The target is a DUF4920 domain-containing protein: MNKNNFKRNQYVVTVCVLYILGCGKEPSEFELLNKPNPKGVYGNSLSNGIIRDVTQLLKNPDKYLNEDILATGIVKEVCPMRGCWIQISDDSTAGGIRVKVTDGEIVFPKSAKNHNVTVQGTFVRLDLSKDQAINWKVHLEAEKGIDLNPNDIILKEEDYFEYRINCAGAVIL

The starting design is a 74-residue minibinder: MEEVLSKMEPFDRDMYEEFAYLARELGITEEEIVKSKSAAELARLVGKKMGMSAKEFLRKYYGDMARALIKEVQ

The predicted pose of the binder on its target:
């Protein structure tokens, strides 16, 4: 048996095993992260209910705390490493809302950037220490090209809070 | 790892977790990872393993998203 026939037979067996194991099965995280068409359902199917945009959620955010919500926006950024979060925003909201998933349960593709999305999940608040809030504000302004001096920052009450969505499902359009 | 993460603001916490994932893929042990007490320190560790500076690593994989962190590592 020559080496070319052995390698070809081994390739065929490997392909068949992968096909059988992958019949109706999930693609790899790498494939999900890099898929070219982001449209579709991610995680759980969305419930019926009132859909709120980023502006509506952030206008009076404590109203929605710890509630299961439906939110819509434009995907501004996708986690480039694992697709484990998206940043969603609208035209009037500079920072937007970070939408995070449980590791390995949902992988948002990088191609989702600039697409409309509706997500469902728990609206949560992170409470920041003074030092954390200062560093967070420096980060946010640096994204806009503005270099703040941490020693000159005067924090407002809202600077101590970061609102997020713990995502259970999403539809990317 | 939870003790290190609990001291970080939200962006650094997210970045640290992502860099830790990559570090594990590069064969860096959990014990060595948690010696890095910031996203900047872990970016240096991962960058070194990949043969590049933290600045080069951050620019290559995160671009403008990591602008603030790039300034921190300079």
């Amino acid at each position: 048996m020559n080496k070319n026939n052995f390698k070809r037979n081994q390739y065929v067996v490997t392909v068949c095993v992968l096909y059988i194991l992958g019949c109706g099965k999930e693609p790899s995280e790498f494939e999900l992260l890099n898929k070219p068409n982001p449209k579709g359902v991610y995680g759980n199917s969305l419930s019926n209910g009132i859909i709120r945009d980023v502006t509506q959620l952030l206008k009076n955010p404590d109203k929605y705390l710890n509630e299961d919500i439906l939110a819509t926006g434009i995907v501004k950024e996708v986690c480039p490493m694992r697709g484990c979060w998206i940043q969603i925003s609208d035209d009037s909201t500079a920072g937007g809302i970070r939408v995070k998933v449980t590791d390995g349960e949902i992988v948002f593709p990088k191609s989702a950037k600039n697409h409309n999305v509706t997500v469902q999940g728990t609206f949560v608040r992170l409470d920041l220490s003074k030092d954390q809030a200062i560093n967070w504000k420096v980060h946010l302004e640096a994204e806009k090209g503005i270099d703040l001096n941490p020693n000159d920052i005067i924090l407002k009450e809202e600077d101590y809070f970061e609102y997020r969505i713990n995502c259970a499902g999403a539809v990317i359009l | 790892m939870e003790e290190v993460l609990s001291k970080m603001e939200p962006f650094d916490r997210d970045m640290y977790e992502e860099f830790a994932y990559l570090a594990r893929e590069l064969g860096i042990t959990e014990e060595e990872i948690v010696k890095s007490k910031s996203a900047a320190e872990l970016a240096r560790l991962v960058g070194k393993k990949m043969g590049m500076s933290a600045k080069e690593f951050l620019r290559k994989y995160y671009g403008d998203m990591a602008r603030a962190l790039i300034k921190e590592v300079q």

The site combines a basic patch (target R98, K100 and R164), a largely nonpolar patch (C79, P80, M81 and W85), and a helix bearing W136, H139 and E143. The binder meets it with helix 2, parts of helices 5 and 6, and adjoining loops. All structures and binding effects here are computed, not measured. Each round edits the template, meaning the best design so far.

## Round 1: Y62F/R67E

The thing to know about Y62F/R67E is that it is predicted to weaken binding. In helix 5, F62 rests against target P80 and M81 as the tyrosine does. In helix 6, E67 gives up the arginine's hydrogen bond to the backbone of target A142. Hydrogen bonds from binder M8 to target Q132 and binder E18 to target W85 also disappear, and either edit could be responsible.

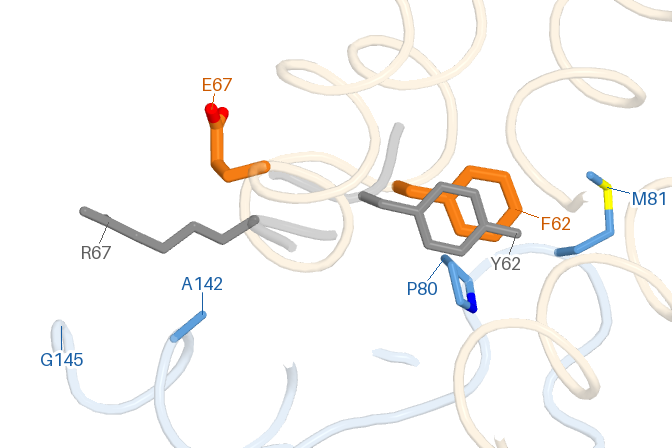
Y62F/R67E beside target P80, M81 and A142, with old side chains gray, new ones orange and target residues blue. The close-ups each come from a single predicted structure, whose polar contacts are dashed; the text goes by what most predictions agree on, which may be fewer bonds.

## Round 2: E9D/F11Y

Predicted affinity after E9D/F11Y stands far above that of the template. The shorter loop residue D9 stays against target N135 and W136 but leaves Q132. In helix 2, F11 lies against target W136 and H139, whereas Y11 contacts R98, W136 and L140 and hydrogen-bonds to Q87. A ring with a polar tip plausibly suits this mixed surface, though neither edit is tested alone. Both are carried forward.

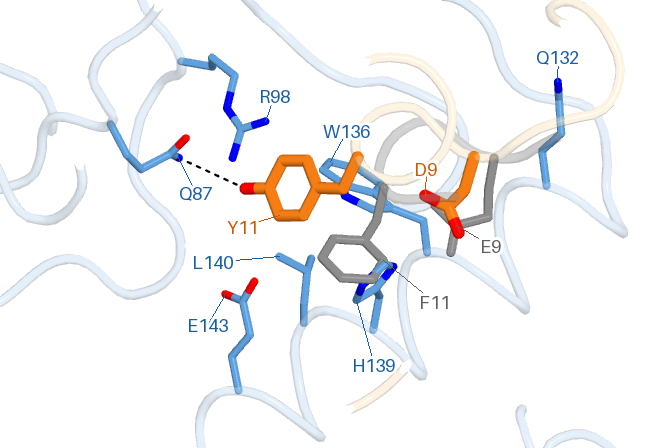
E9D/F11Y among target Q87, R98, W136, H139 and L140.

## Round 3: L22F/M65Q

For L22F/M65Q, the prediction is a large regression from the template. F22 keeps the leucine's contact with target M81. In the loop before helix 6, M65 lies across target E77, P80 and W85; Q65 hydrogen-bonds to E77 and keeps P80 but loses W85. An amide may be a poor substitute for methionine against that ring. Binder Y11 also parts from target R98, and binder E18 from target M81.

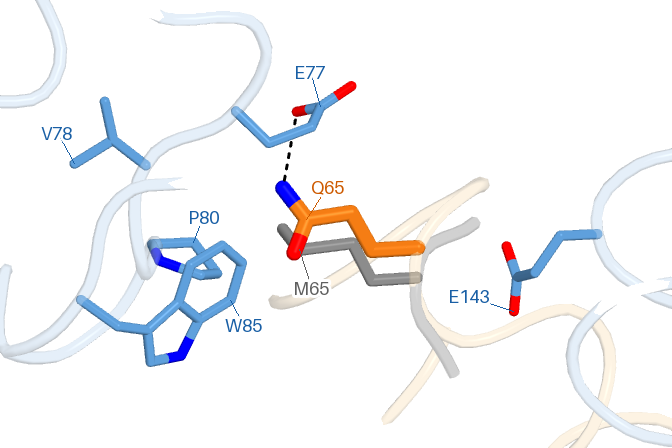
M65Q beside target E77, P80 and W85.

## Round 4: Y11E/E25D

Y11E/E25D is expected to weaken the interaction sharply. Binder E11 forms a salt bridge with target R98 and contacts W136 and H139, but it loses the tyrosine's bond to Q87 and sits near the acidic E143. Repulsion and the missing ring may outweigh the new ion pair. Binder position 25 makes no lasting contact with either side chain.

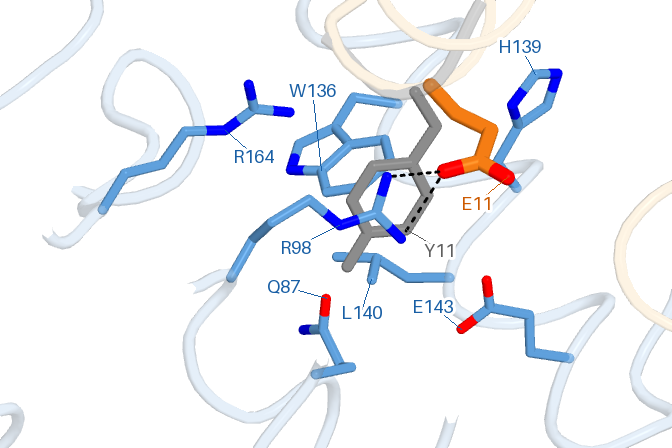
Y11E among target Q87, R98, W136, H139 and E143.

## Round 5: Y21H/E25D

Modelled affinity after Y21H/E25D falls far below the template's. In helix 2, H21 lies against target R82 as the tyrosine does, and the previously free position 25 gains a salt bridge to that arginine. Binder D14 adds contact with target K100, while binder Y11 leaves target L140. These shifts do not readily explain so large a drop, though the smaller ring may cover the arginine less well.

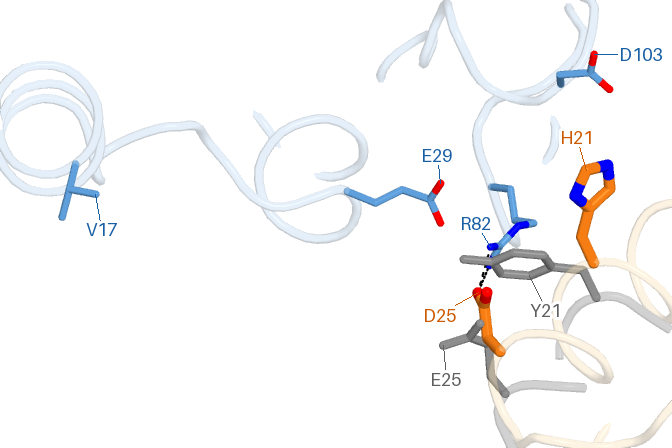
Y21H/E25D with target E29, R82 and D103.

## Round 6: L22Y/K49N

L22Y/K49N registers as a large computed step back. Y22 still meets target M81, and position 49 in helix 4 has no stable contact before or after. The binder shifts, however, separating its Y11 from target R98 and L140 and its E18 from target M81. Together with round 3, this suggests that an aromatic ring fits poorly at position 22.

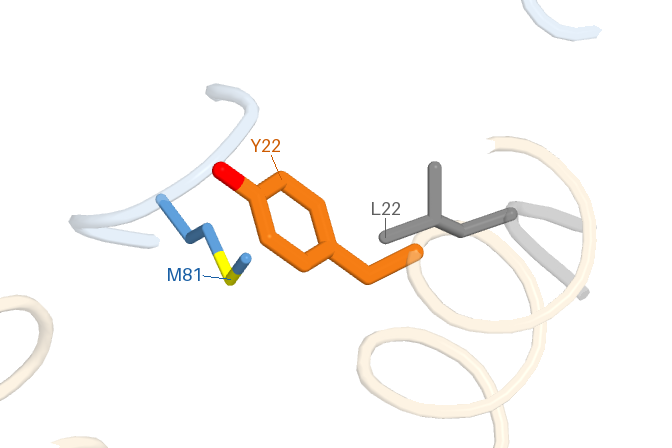
L22Y beside target M81.

## Round 7: D9Y/E25D

The main point about D9Y/E25D is that it weakens the modelled interaction. Binder Y9 retains the aspartate's contacts with target N135 and W136 and adds H139, while D25 finds no regular partner. The contacts do not account for the decline. E25D has now appeared in three unfavorable pairs, but never alone.

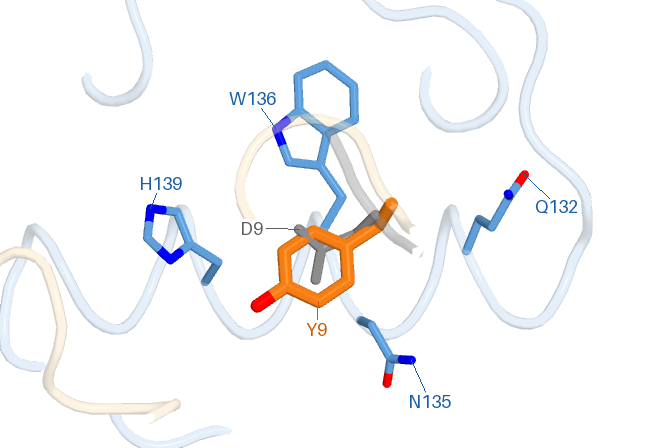
D9Y beside target N135, W136 and H139.

## Round 8: P10S/A68V

Expected affinity after P10S/A68V lies far below that of the template. At the start of helix 2, P10 nestles against target L128, W136 and E162. The edited binder docks differently, with S10 contacting target L126 and hydrogen-bonding to the D127 backbone, and binder residue 68 moving from target H139 to W136. Proline's rigidity, alanine's small size or both may support the template's placement.

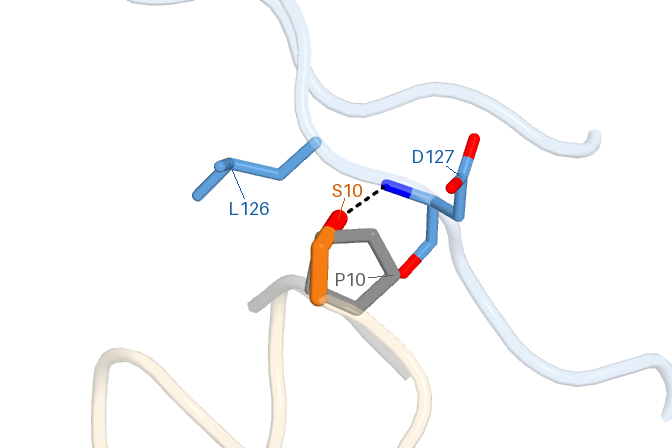
P10S near target L126 and D127, with the old binder laid onto the new pose.

## Round 9: K49R/R67E

The computed verdict on K49R/R67E is a large regression. Binder position 49 remains unengaged, and E67 again forfeits the bond to the backbone of target A142. Binder D9 loses target W136 and binder Y11 loses target R98 and L140, although binder D14 gains contact with R98. Glutamate cannot donate a hydrogen bond to a backbone carbonyl, which may contribute both here and in round 1.

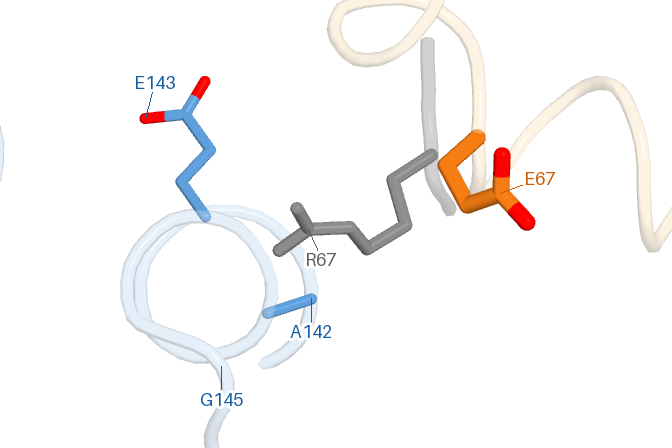
R67E near target A142, E143 and G145.

## Round 10: Y11V/G51L

Y11V/G51L is predicted to loosen the binder's hold on the target. V11 contacts target W136 and H139 but lacks the tyrosine's reach to Q87, R98 and L140. Valine is probably too short here, and it has no hydroxyl to offer. Binder loop position 51 has no persistent contact either way, though replacing its glycine could strain the fold.

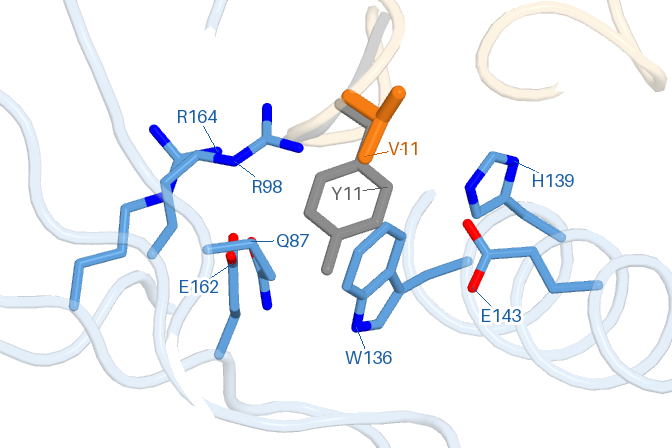
Y11V among target Q87, R98, W136 and H139.

## Round 11: M15R/M50E

Computed affinity after M15R/M50E stands above that of the template. Neither position, in helices 2 and 4 respectively, holds a contact with the target before or after, so the effect appears indirect. Binder D9 gains a hydrogen bond to the backbone of target W136, while binder Y11 and the R67 backbone both bond to target E143. Y11 gives up its packing against target R98, W136 and L140, so those contacts seem dispensable. Both edits join the template.

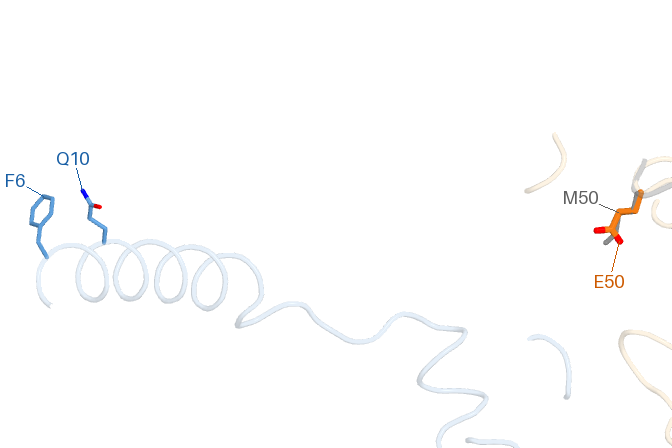
M50E with target F6 and Q10.

## Round 12: F57S/A66Q

F57S/A66Q goes down as a large predicted setback. In helix 5, S57 loses the phenylalanine's faint contact with target M81. In helix 6, Q66 makes a backbone hydrogen bond to target E143, which the alanine only grazes. Meanwhile binder M65 leaves target W85, and binder A68 leaves target A142 and E143. Added bulk at 66 or lost internal support at 57 could unsettle this stretch.

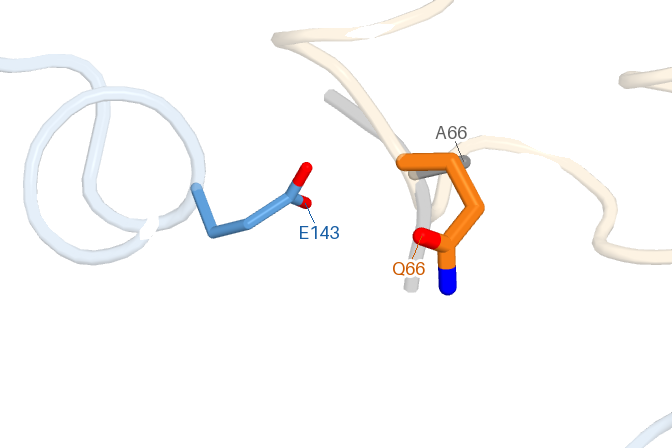
A66Q beside target E143.

## Round 13: D14W/Y61L

What matters about D14W/Y61L is that it is expected to weaken binding. Binder D14 forms salt bridges with target R98, K100 and R164. W14 lies against these and W85 and hydrogen-bonds to target E162, but a neutral ring probably cannot replace the charge pairing. In helix 5, L61 keeps target M81 and adds P80. The binder also shifts, breaking its E17 bridge to target K100 and pulling its M65 off target P80 and W85.

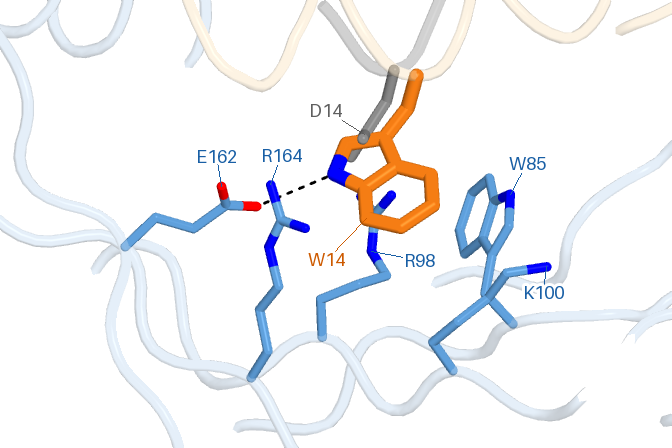
D14W among target W85, R98, K100, E162 and R164.

## Round 14: A66V/E72I

After A66V/E72I, predicted affinity sits far below the template's. Both helix 6 positions remain marginal, with 66 brushing target E143 and 72 brushing target H139. As in round 12, the losses are among the neighbors: binder M65 leaves target W85 and binder A68 leaves target A142. There may be little room for more than alanine at 66.

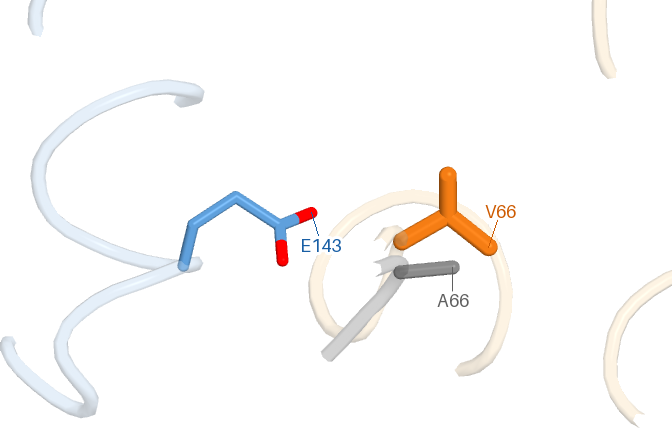
A66V beside target E143.

## Round 15: D64E/A66I

For D64E/A66I, the modelled result is a regression. Binder loop residue 64 loses its light touch on target E143, while I66 keeps the alanine's. Binder M65 comes away from target E77 and W85, and binder A68 from target A142, again suggesting crowding. Binder F57 gains contact with target M81, but binder R15 moves close to the like-charged target R98.

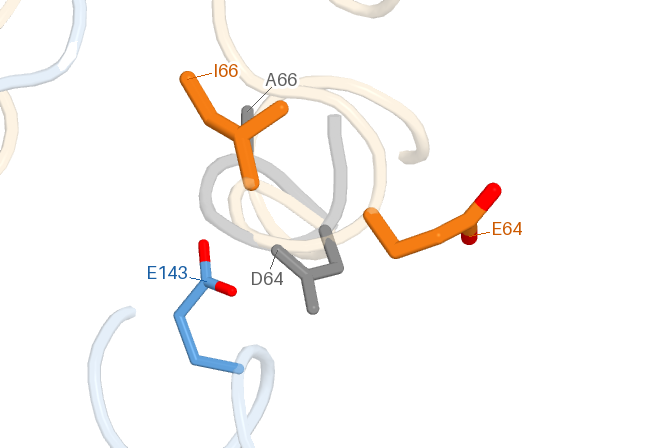
D64E/A66I near target E143.

## Round 16: E18D/A66H

E18D/A66H is predicted to weaken the interaction greatly. From helix 2, E18 reaches target C79, M81 and C84 and hydrogen-bonds to W85. D18 only skims that patch, which suggests that length matters even when charge is kept. H66 stays at the fringe of target E143, and binder M65 again loses target E77 and W85, so both edits may contribute.

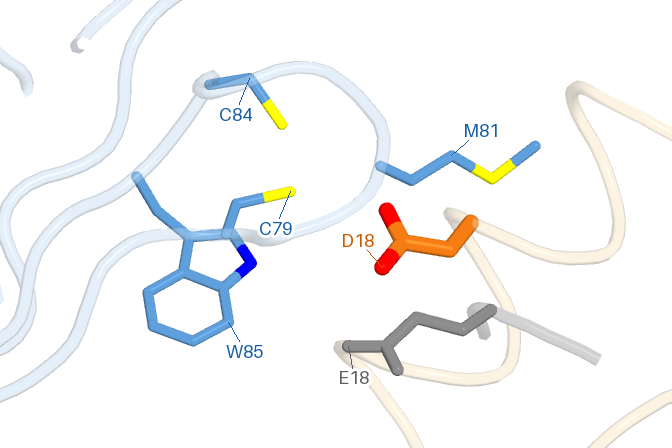
E18D beside target C79, M81, C84 and W85.

## Round 17: D14P/E18R

Affinity after D14P/E18R is computed to be far below that of the template. The binder cannot be placed reliably, so its new contacts are unknown. Proline removes the acid facing the target's basic patch and may distort helix 2, while arginine puts a larger, positive group where glutamate bonds to target W85.

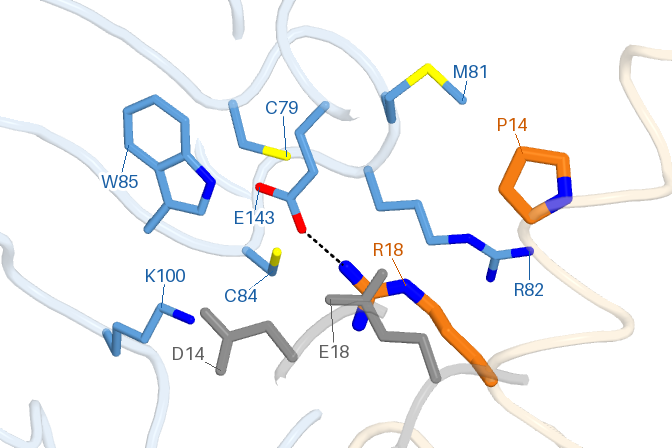
D14P/E18R with target C79, M81, W85 and K100.

## Round 18: K7Q/L22I

K7Q/L22I amounts to essentially no predicted change, and the template stays as it is. In helix 1, Q7 turns a glancing contact with target Q132 into a backbone hydrogen bond as binder M8 loses its own, possibly an even trade. I22 meets target M81 as leucine does, suggesting that either aliphatic side chain serves.

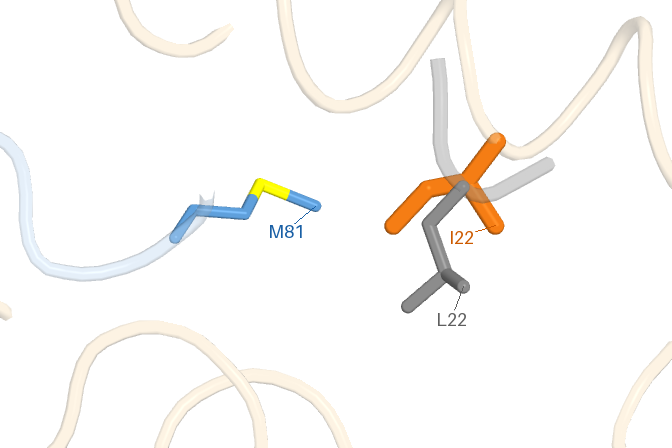
L22I beside target M81.

## The final design

The best design carries E9D/F11Y/M15R/M50E and is predicted to bind far better than the start, with a confidently modelled interface: MEEVLSKMDPYDRDRYEEFAYLARELGITEEEIVKSKSAAELARLVGKKEGMSAKEFLRKYYGDMARALIKEVQ

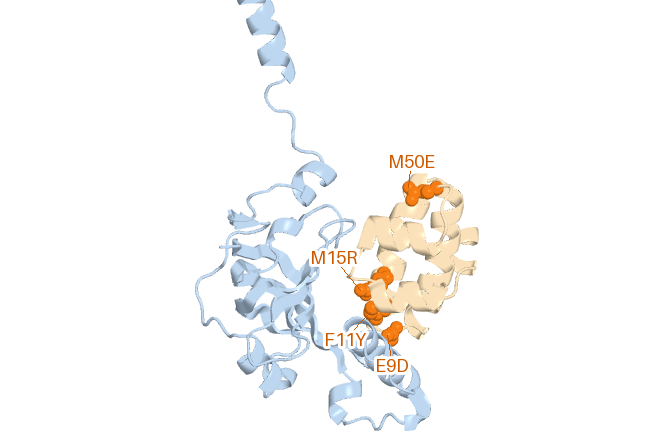
The final complex, with the target pale blue, the binder pale orange and side chains that differ from the start as orange spheres.

## What this target wants

The predictions favor an interface built on binder helix 2. Acids at 14 and 17 pair with the target's basic patch, and a full-length glutamate at 18 reaches target W85. Binder D9, P10 and Y11 engage the target's helix, with tyrosine's ring and hydroxyl preferred at 11. Binder Y21 covers target R82, and leucine or isoleucine at 22 meets target M81.

Further along, the predictions favor binder Y61, Y62 and M65 around the nonpolar patch, alanines at 66 and 68, R67 bonding to the target's backbone, and K71 paired with target D147. Binder R15 and E50 help as a pair without direct contact.

The changes to avoid are aromatics at binder position 22, glutamate at 11 or 67, larger residues at 66, and loss of P10, D14, E18 or M65. Each of these is inferred from paired edits. A new hydrogen bond or salt bridge is no guarantee of better predicted binding, especially when existing contacts slip as it forms.